# Side-chain changes in a minibinder for methylated-DNA--protein-cysteine methyltransferase

The target was methylated-DNA--protein-cysteine methyltransferase from Clavispora lusitaniae.

Target sequence: MKVYYWYVGSELFEGLAGCDSDGTLVYLSLGQWQFLVDVVKRDFLPVKRNHELLAGHPDKQSDGTKETLALLSEILGNPANIDRIGRKIRLRYIFGTSFQRKVWDTLMTIKMGETLTYSEVAARAGGKKGASRAAGHACGANRIALLVPCHRVVSSAGALTGYRWGIDVKRQLLDTERQAAKKGL

Starting binder: MLKKLKKAKKEFNKYLRRQMAKNKIEVGSEEDFKKVFLKYFEEFFKKYGKKFGGSEEFKKKLLKFSMTP

The two are predicted to dock like this:
Amino acid sequence: MKVYYWYVGSELFEGLAGCDSDGTLVYLSLGQWQFLVDVVKRDFLPVKRNHELLAGHPDKQSDGTKETLALLSEILGNPANIDRIGRKIRLRYIFGTSFQRKVWDTLMTIKMGETLTYSEVAARAGGKKGASRAAGHACGANRIALLVPCHRVVSSAGALTGYRWGIDVKRQLLDTERQAAKKGL
Amino acid sequence: MLKKLKKAKKEFNKYLRRQMAKNKIEVGSEEDFKKVFLKYFEEFFKKYGKKFGGSEEFKKKLLKFSMTP
């Protein structure tokens, strides 16, 4: 399967999106583009047998990809829209173990303005006693920022213990979502 | 000097994001991104470079600093 990577961004956030030829999203990272390209190449090494990673080219961009990138730019400009707009974006997991994918499916049930603890995520994902560390590892293994909302998982004390794209970004996302939820958005 | 570089890099990164969003820039390749990056870096420095001293030496350091994490 061919995966093309693209710049996505807004005034507020920017990142790198990986899409198949039909515009199905398989990868989303946050940060400055030029640094994320090296990261995506490393992230695809374990899956390179079945996935060819290619630089996107605007002249060869499918209509499905154009739609996905436009929706991502809208989300990046206003993260309060993750749940509403994210429903319109097709996702596919190409990374992760069976358990990690169950964790990611569980994360997608967490609504804007709400959080779960790592142990609550582990329990809902079908994990056994002590699986909260494995759920935390699965959150860190997430390769689809925002739409698989690992930023909505916190410690039992409510602390922000980690985020693949920076704790400050996680805090900003949570603050934005809490403010929007209070307004009923 | 490092304080000035950090401030200018932060302001350039904001400028770059704004310009790319405003002009609906779509890039995938590193080569195409570098062209866009350099275009807006030149524009940024022409417009705001005097705010940071404006020297050609500072511009070269800022460019290198902005291309690193």

All structures here were computed, not measured, so every effect on binding is a prediction.

## Valine in place of Ser29 and of Phe37

The starting binder served as the first reference. Its loop residue Ser29 grazed target Trp33, Ala55 and Gly56, and its Phe37, in helix 2, grazed target Gln34. With valine at both positions, the variant was a poorer predicted binder and was set aside.

No reliable bound structure emerged. Neither original residue offered the target much, so the cost may have come through the binder's own shape, although the two changes could not be separated.

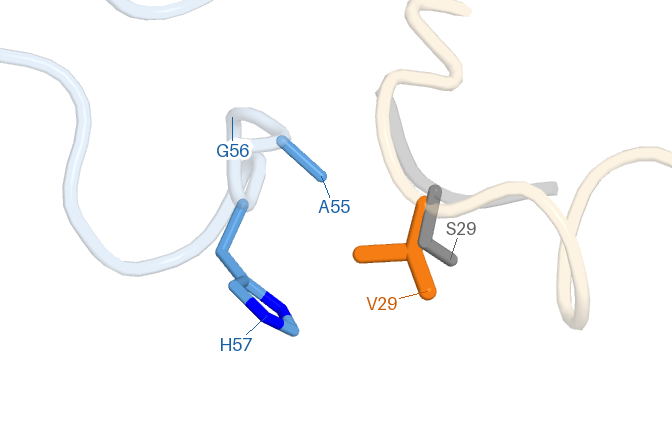
Valine in place of binder Ser29 near target Ala55, Gly56 and His57, with the old side chain gray, the new one orange and target residues blue. Here and below, any dashes link polar atoms that lie close in one sampled model; the text goes by what most predictions agree on, which may be fewer bonds.

## Aspartate in place of Glu30

Glu30, in binder helix 2, lay against target Val37 and formed a salt bridge with target Lys41, close to the like charge of target Asp38. Shortening it to aspartate was predicted to be harmless but brought no gain, so glutamate stayed.

Asp30 gave up those contacts and hydrogen-bonded to target Trp33. The new bond and relief from charge repulsion may have offset the lost salt bridge.

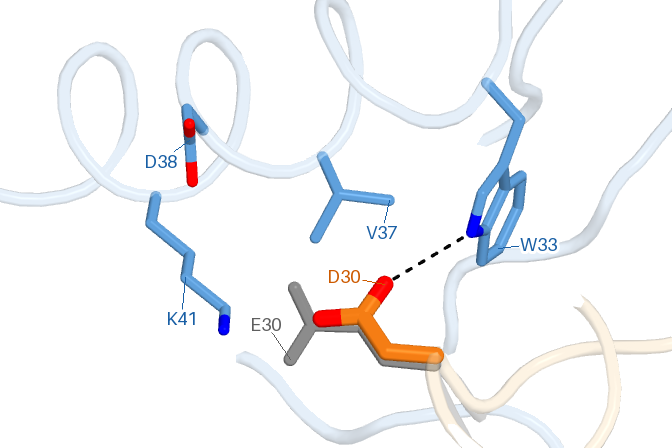
Aspartate in place of binder Glu30, with target Trp33, Val37, Asp38 and Lys41.

## Isoleucine in place of Ala21

Ala21, in binder helix 1, rested against Ser10 in a target loop. Isoleucine there was predicted to impair binding and was not kept.

Ile21 still met target Ser10, and binder Arg17 gained a salt bridge with target Glu14, so the contacts did not account for the loss. A bulky hydrocarbon may have fitted poorly against this polar loop.

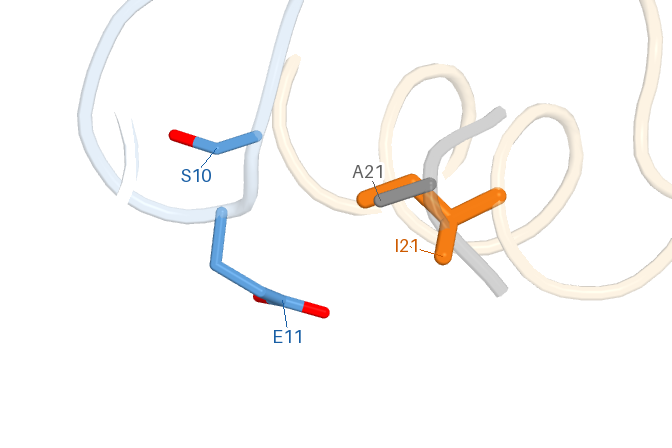
Isoleucine in place of binder Ala21, beside target Ser10 and Glu11.

## Valine in place of Ala21

The same binder alanine, next to target Ser10, became valine. This change was predicted to be tolerated, with no clear advantage, and the reference kept alanine.

Val21 retained the contact. Binder Arg17 paired with target Glu14 and binder Phe33 reached target Tyr7, while binder Asn13 lost its hydrogen bond to target Gln32. Since valine is just one carbon smaller than isoleucine, the site appeared to have limited spare room.

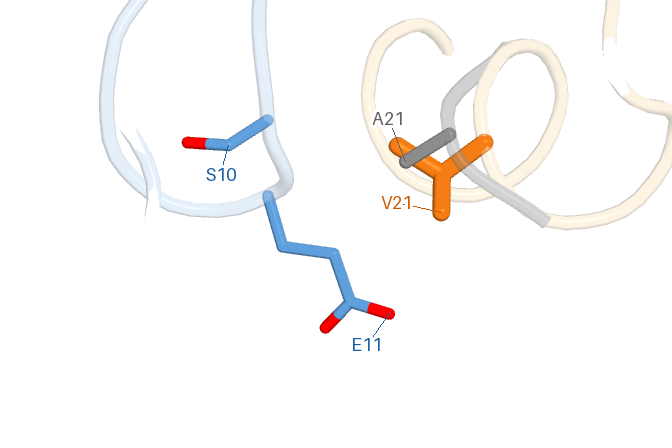
Valine in place of binder Ala21, beside target Ser10 and Glu11.

## Glutamine in place of Arg17 and proline in place of Glu26

Arg17, in binder helix 1, hydrogen-bonded to the backbone of target Glu11 and lay along both Glu11 and Glu14. Glu26, in the binder loop, touched target Pro58. Changing them to glutamine and proline gave a predicted loss, and neither was adopted.

Gln17 bonded to the backbone of target Ser10 instead and touched Ser10 and Glu14, while Pro26 met target Trp6. Removing a positive charge between two glutamates was a plausible cause, but proline could also have strained the loop.

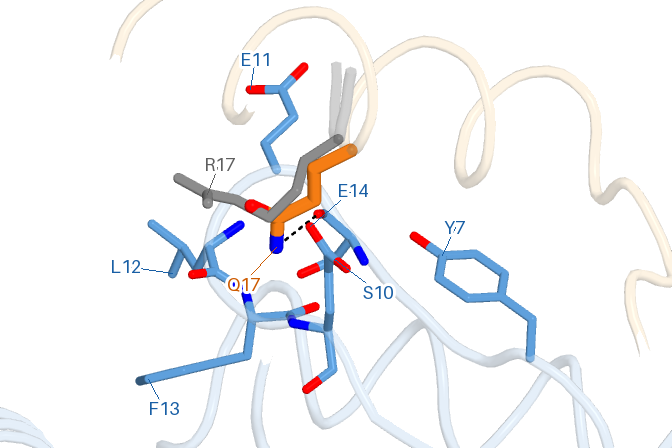
Glutamine in place of binder Arg17, with target Tyr7, Ser10, Glu11 and Glu14.

## Phenylalanine in place of Ser29 and glutamine in place of Glu30

Binder Ser29 sat at the fringe of target Trp33, Ala55 and Gly56, and binder Glu30 met target Val37 and Lys41. Phenylalanine and glutamine, introduced together, were predicted to be severely damaging and were discarded.

The complex could not be modeled with confidence. A large ring may have crowded the loop, and neutral glutamine could not form a salt bridge, but either change might have been responsible.

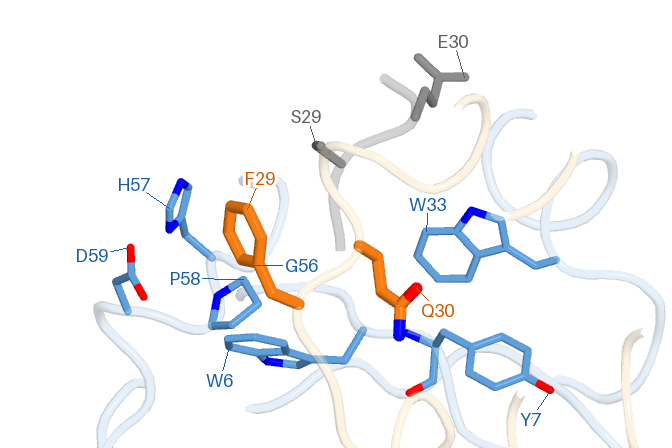
Phenylalanine in place of binder Ser29 and glutamine in place of Glu30, overlaid on the reference pose near target Trp6, Tyr7, Trp33 and Pro58.

## Leucine in place of Arg17 and valine in place of Ser66

Binder Arg17 engaged target Glu11 and Glu14, while Ser66, in binder helix 3, hydrogen-bonded through its backbone to target Gln34. The variant with leucine and valine at these positions was a much poorer predicted binder, leaving the reference unchanged.

Its placement on the target was uncertain. Leucine offered the acidic patch neither charge nor a side-chain hydrogen bond, and valine, which branches near the backbone, may also have unsettled helix 3.

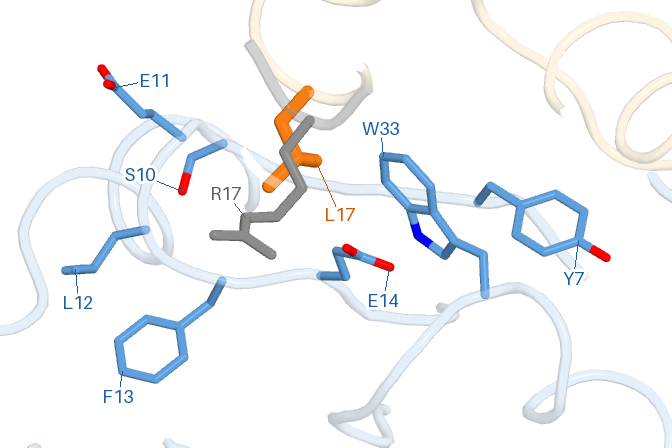
Leucine in place of binder Arg17, with target Ser10, Glu11, Glu14 and Trp33.

## Tyrosine in place of Arg17 and lysine in place of Glu30

Binder Arg17, beside target Glu11 and Glu14, became tyrosine, and binder Glu30, paired with target Lys41, became lysine. A large predicted loss followed, and both changes were dropped.

No dependable binding arrangement was found. Two favorable charge matches had been removed at once, and Lys30 might have repelled the target's lysine.

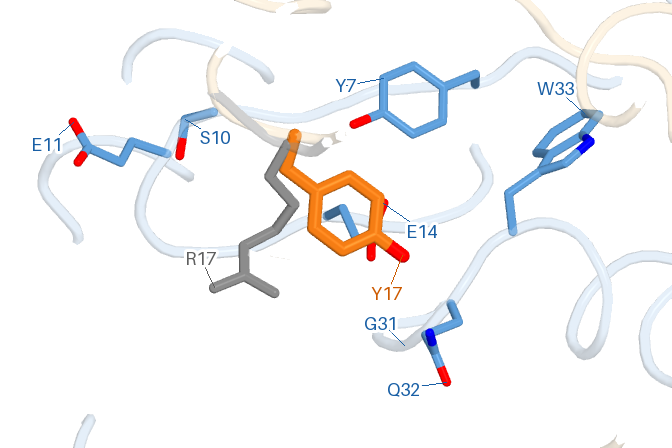
Tyrosine in place of binder Arg17, overlaid on the reference pose near target Tyr7, Glu11, Glu14 and Trp33.

## Asparagine in place of Phe37

Phe37, in binder helix 2, made only glancing contact with target Gln34. Asparagine in its place was predicted to be harmful, so phenylalanine remained.

Asn37 touched target Gln34 just as lightly. Binder Glu26 gained a hydrogen bond to target Gln61, and binder Asn13 lost its bond to target Gln32. These shifts explained little. The ring may have supported the binder's own packing, which would also fit the earlier loss with a variant containing Val37.

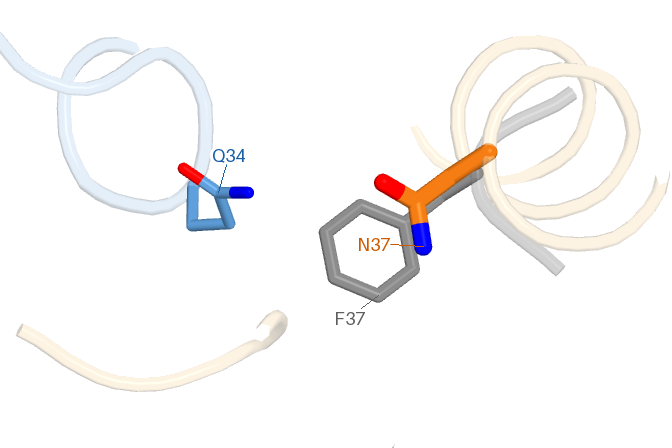
Asparagine in place of binder Phe37, near target Gln34.

## Asparagine in place of Arg17 and tyrosine in place of Val27

Binder Arg17 contacted target Glu11 and Glu14. Val27, in the binder loop, rested on Tyr7 of a target strand, and their backbones were hydrogen-bonded. Asparagine and tyrosine at these positions were predicted to impair binding sharply and were not retained.

The model gave no trustworthy complex. Short, neutral asparagine probably could not stand in for arginine, and a bulky Tyr27 might have pushed the paired backbones apart. Their separate effects were unknown.

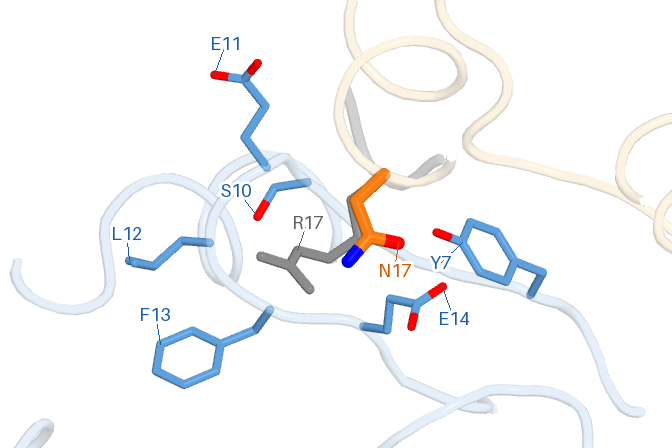
Asparagine in place of binder Arg17, with target Tyr7, Ser10, Glu11 and Glu14.

## Leucine in place of Ser66

Binder Ser66, in helix 3, made a backbone hydrogen bond to target Gln34. Leucine there was predicted to improve binding, and this variant became the reference.

Leu66 only brushed target Gln34 and Phe35, without that bond. Binder Glu30 gained a hydrogen bond to target Tyr5 and no longer sat close to target Asp38. The benefit seemed indirect, perhaps because leucine favors a helix more than serine does.

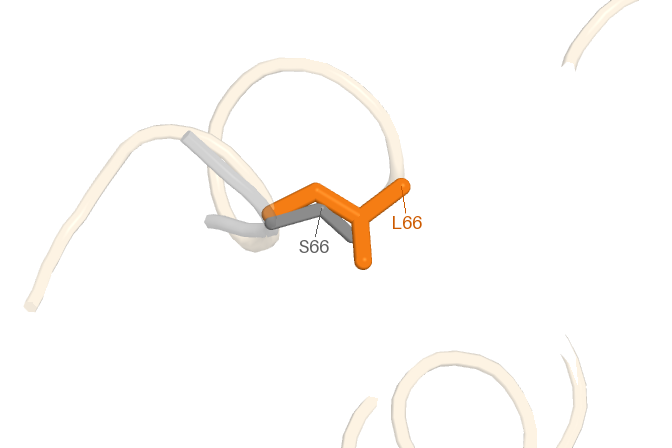
Leucine in place of binder Ser66, with no target residue near enough to be drawn.

## Tyrosine in place of Arg17

Binder Arg17, bonded to the backbone of target Glu11 and lying against Glu14, was changed to tyrosine alone. Against the Leu66 reference, this was predicted to be highly damaging, and arginine was kept.

The binder could not be placed reliably. Here the loss belonged to position 17 by itself. Together with the variants containing glutamine, leucine or asparagine, it suggested that the acidic patch favored a long, flexible, positively charged side chain.

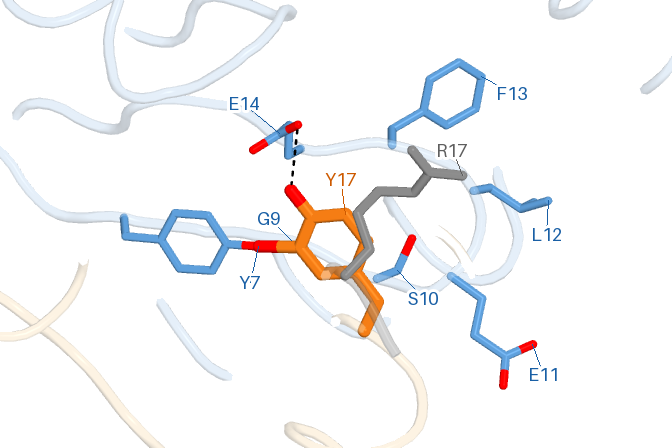
Tyrosine in place of binder Arg17, with target Tyr7, Ser10, Glu11 and Glu14.

## Glutamate in place of Ala21 and phenylalanine in place of Leu66

Binder Ala21 abutted target Ser10, and binder Leu66 skimmed target Gln34 and Phe35. Glutamate and phenylalanine together made a far poorer predicted binder, which was set aside.

No convincing bound structure resulted. Glu21 would have brought extra bulk and a negative charge near target Glu11, although a poor fit of Phe66 could not be excluded.

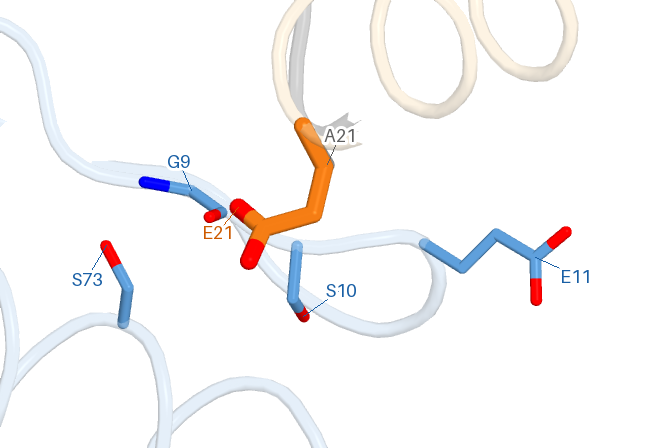
Glutamate in place of binder Ala21, overlaid on the reference pose near target Gly9, Ser10, Glu11 and Ser73.

## Arginine in place of Lys9 and phenylalanine in place of Met67

Lys9, in binder helix 1, had no persistent contact with the target, and Met67, in helix 3, just reached target Phe35. Changing them to arginine and phenylalanine gave a predicted gain, and both entered the reference.

Phe67 lay against target Gln34, while Arg9 still had no regular partner. Binder Leu66 formed the backbone bond to Gln34 once made by serine, and binder Val27 regained its packing against target Tyr7. The ring may have seated helix 3 more firmly, but its effect was not isolated from that of Arg9.

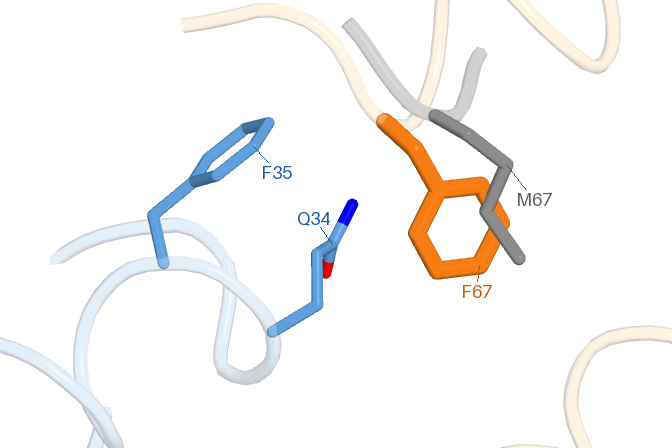
Phenylalanine in place of binder Met67, beside target Gln34 and Phe35.

## Valine in place of Glu26 and tryptophan in place of Phe45

In this reference, binder Glu26 only grazed target Pro58 and Gln61, and Phe45, in binder helix 2, had no lasting target contact. Valine and tryptophan at these positions were predicted to be advantageous, and the variant became the reference.

Val26 nestled against target Trp6 and Pro58, while Trp45 made no consistent contact. Binder Leu16 and Arg17 reached target Trp33, and Arg17 formed a salt bridge with target Glu14. Binder Met20 lost contact with target Tyr7, as did binder Glu30 with Trp33. A nonpolar valine plausibly suited the tryptophan and proline rings better than a carboxylate, though Trp45 could have contributed from within the binder.

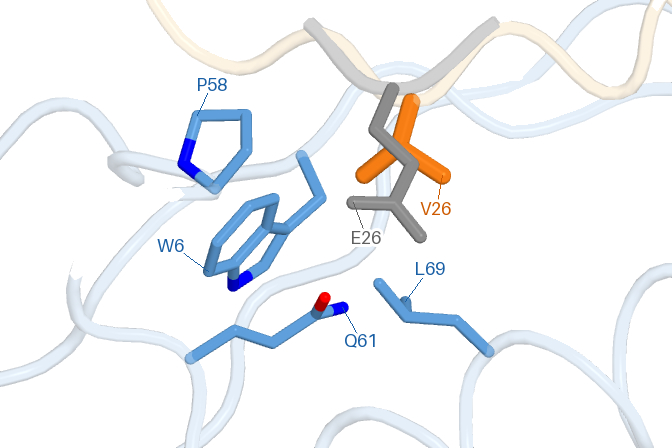
Valine in place of binder Glu26, with target Trp6, Pro58, Gln61 and Leu69.

## Aspartate in place of Phe33

Phe33, in binder helix 2, lay against target Tyr7, Trp33 and Gln34. Aspartate there was predicted to be very harmful, and the reference stood.

The model no longer supported a definite complex. The change probably removed central nonpolar packing and put a charge against aromatic rings, where it would be costly to bury.

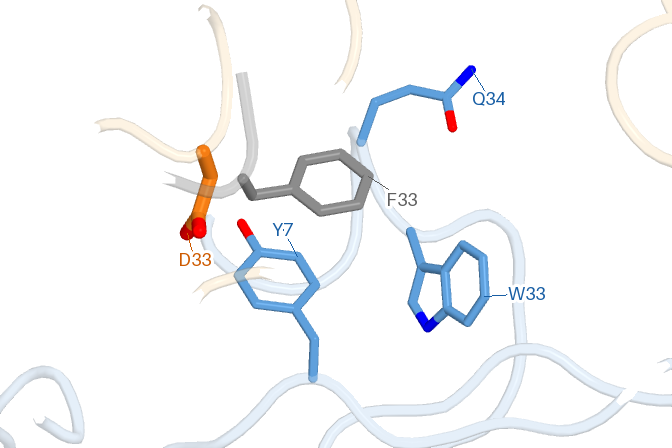
Aspartate in place of binder Phe33, overlaid on the reference pose with target Tyr7, Trp33 and Gln34.

## The resulting design

The best design carried Arg9, Val26, Trp45, Leu66 and Phe67. It was a far better predicted binder than the starting sequence, and its interface was modeled with confidence.

Final binder: MLKKLKKARKEFNKYLRRQMAKNKIVVGSEEDFKKVFLKYFEEFWKKYGKKFGGSEEFKKKLLKFLFTP

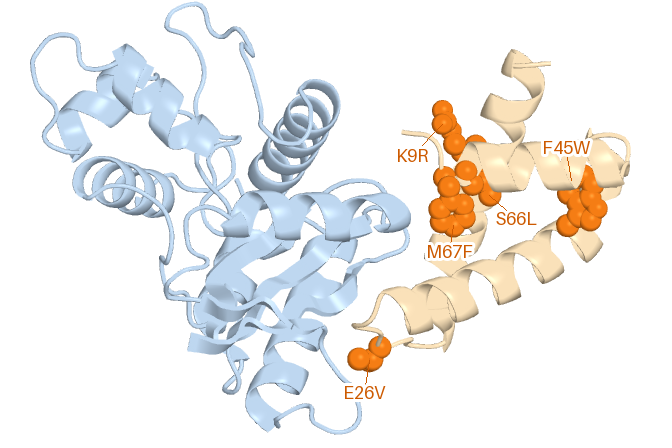
The final complex, with the target pale blue, the binder pale orange and side chains that differ from the start shown as orange spheres.

## What the predictions favored

On the target's acidic patch, the predictions favored positive charge. Binder Arg17 engaged target Glu11 and Glu14, and the untested binder Arg18 also paired with Glu11. Nearby, binder position 21 accepted alanine or valine against target Ser10.

The target's aromatic surface favored nonpolar partners. Binder Phe33 covered target Tyr7, Trp33 and Gln34, with binder Leu16 and Met20, both untested, also on Trp33. In the binder loop, Val26 met target Trp6 and Pro58, and Val27 paired its backbone with target Tyr7. Binder Leu66, Phe67 and Pro69 lined target Gln34 and Phe35. Of the retained changes, only Leu66 was predicted to help in isolation. Either acidic residue served at binder position 30, with glutamate reaching target Lys41.

The clearest changes to avoid in the binder were tyrosine at 17, aspartate at 33, isoleucine at 21 and asparagine at 37. Evidence from paired changes also argued, less firmly, against other neutral residues at 17, larger residues at 27 or 29, glutamate at 21, loss of the acid at 30, and valine or phenylalanine at 66.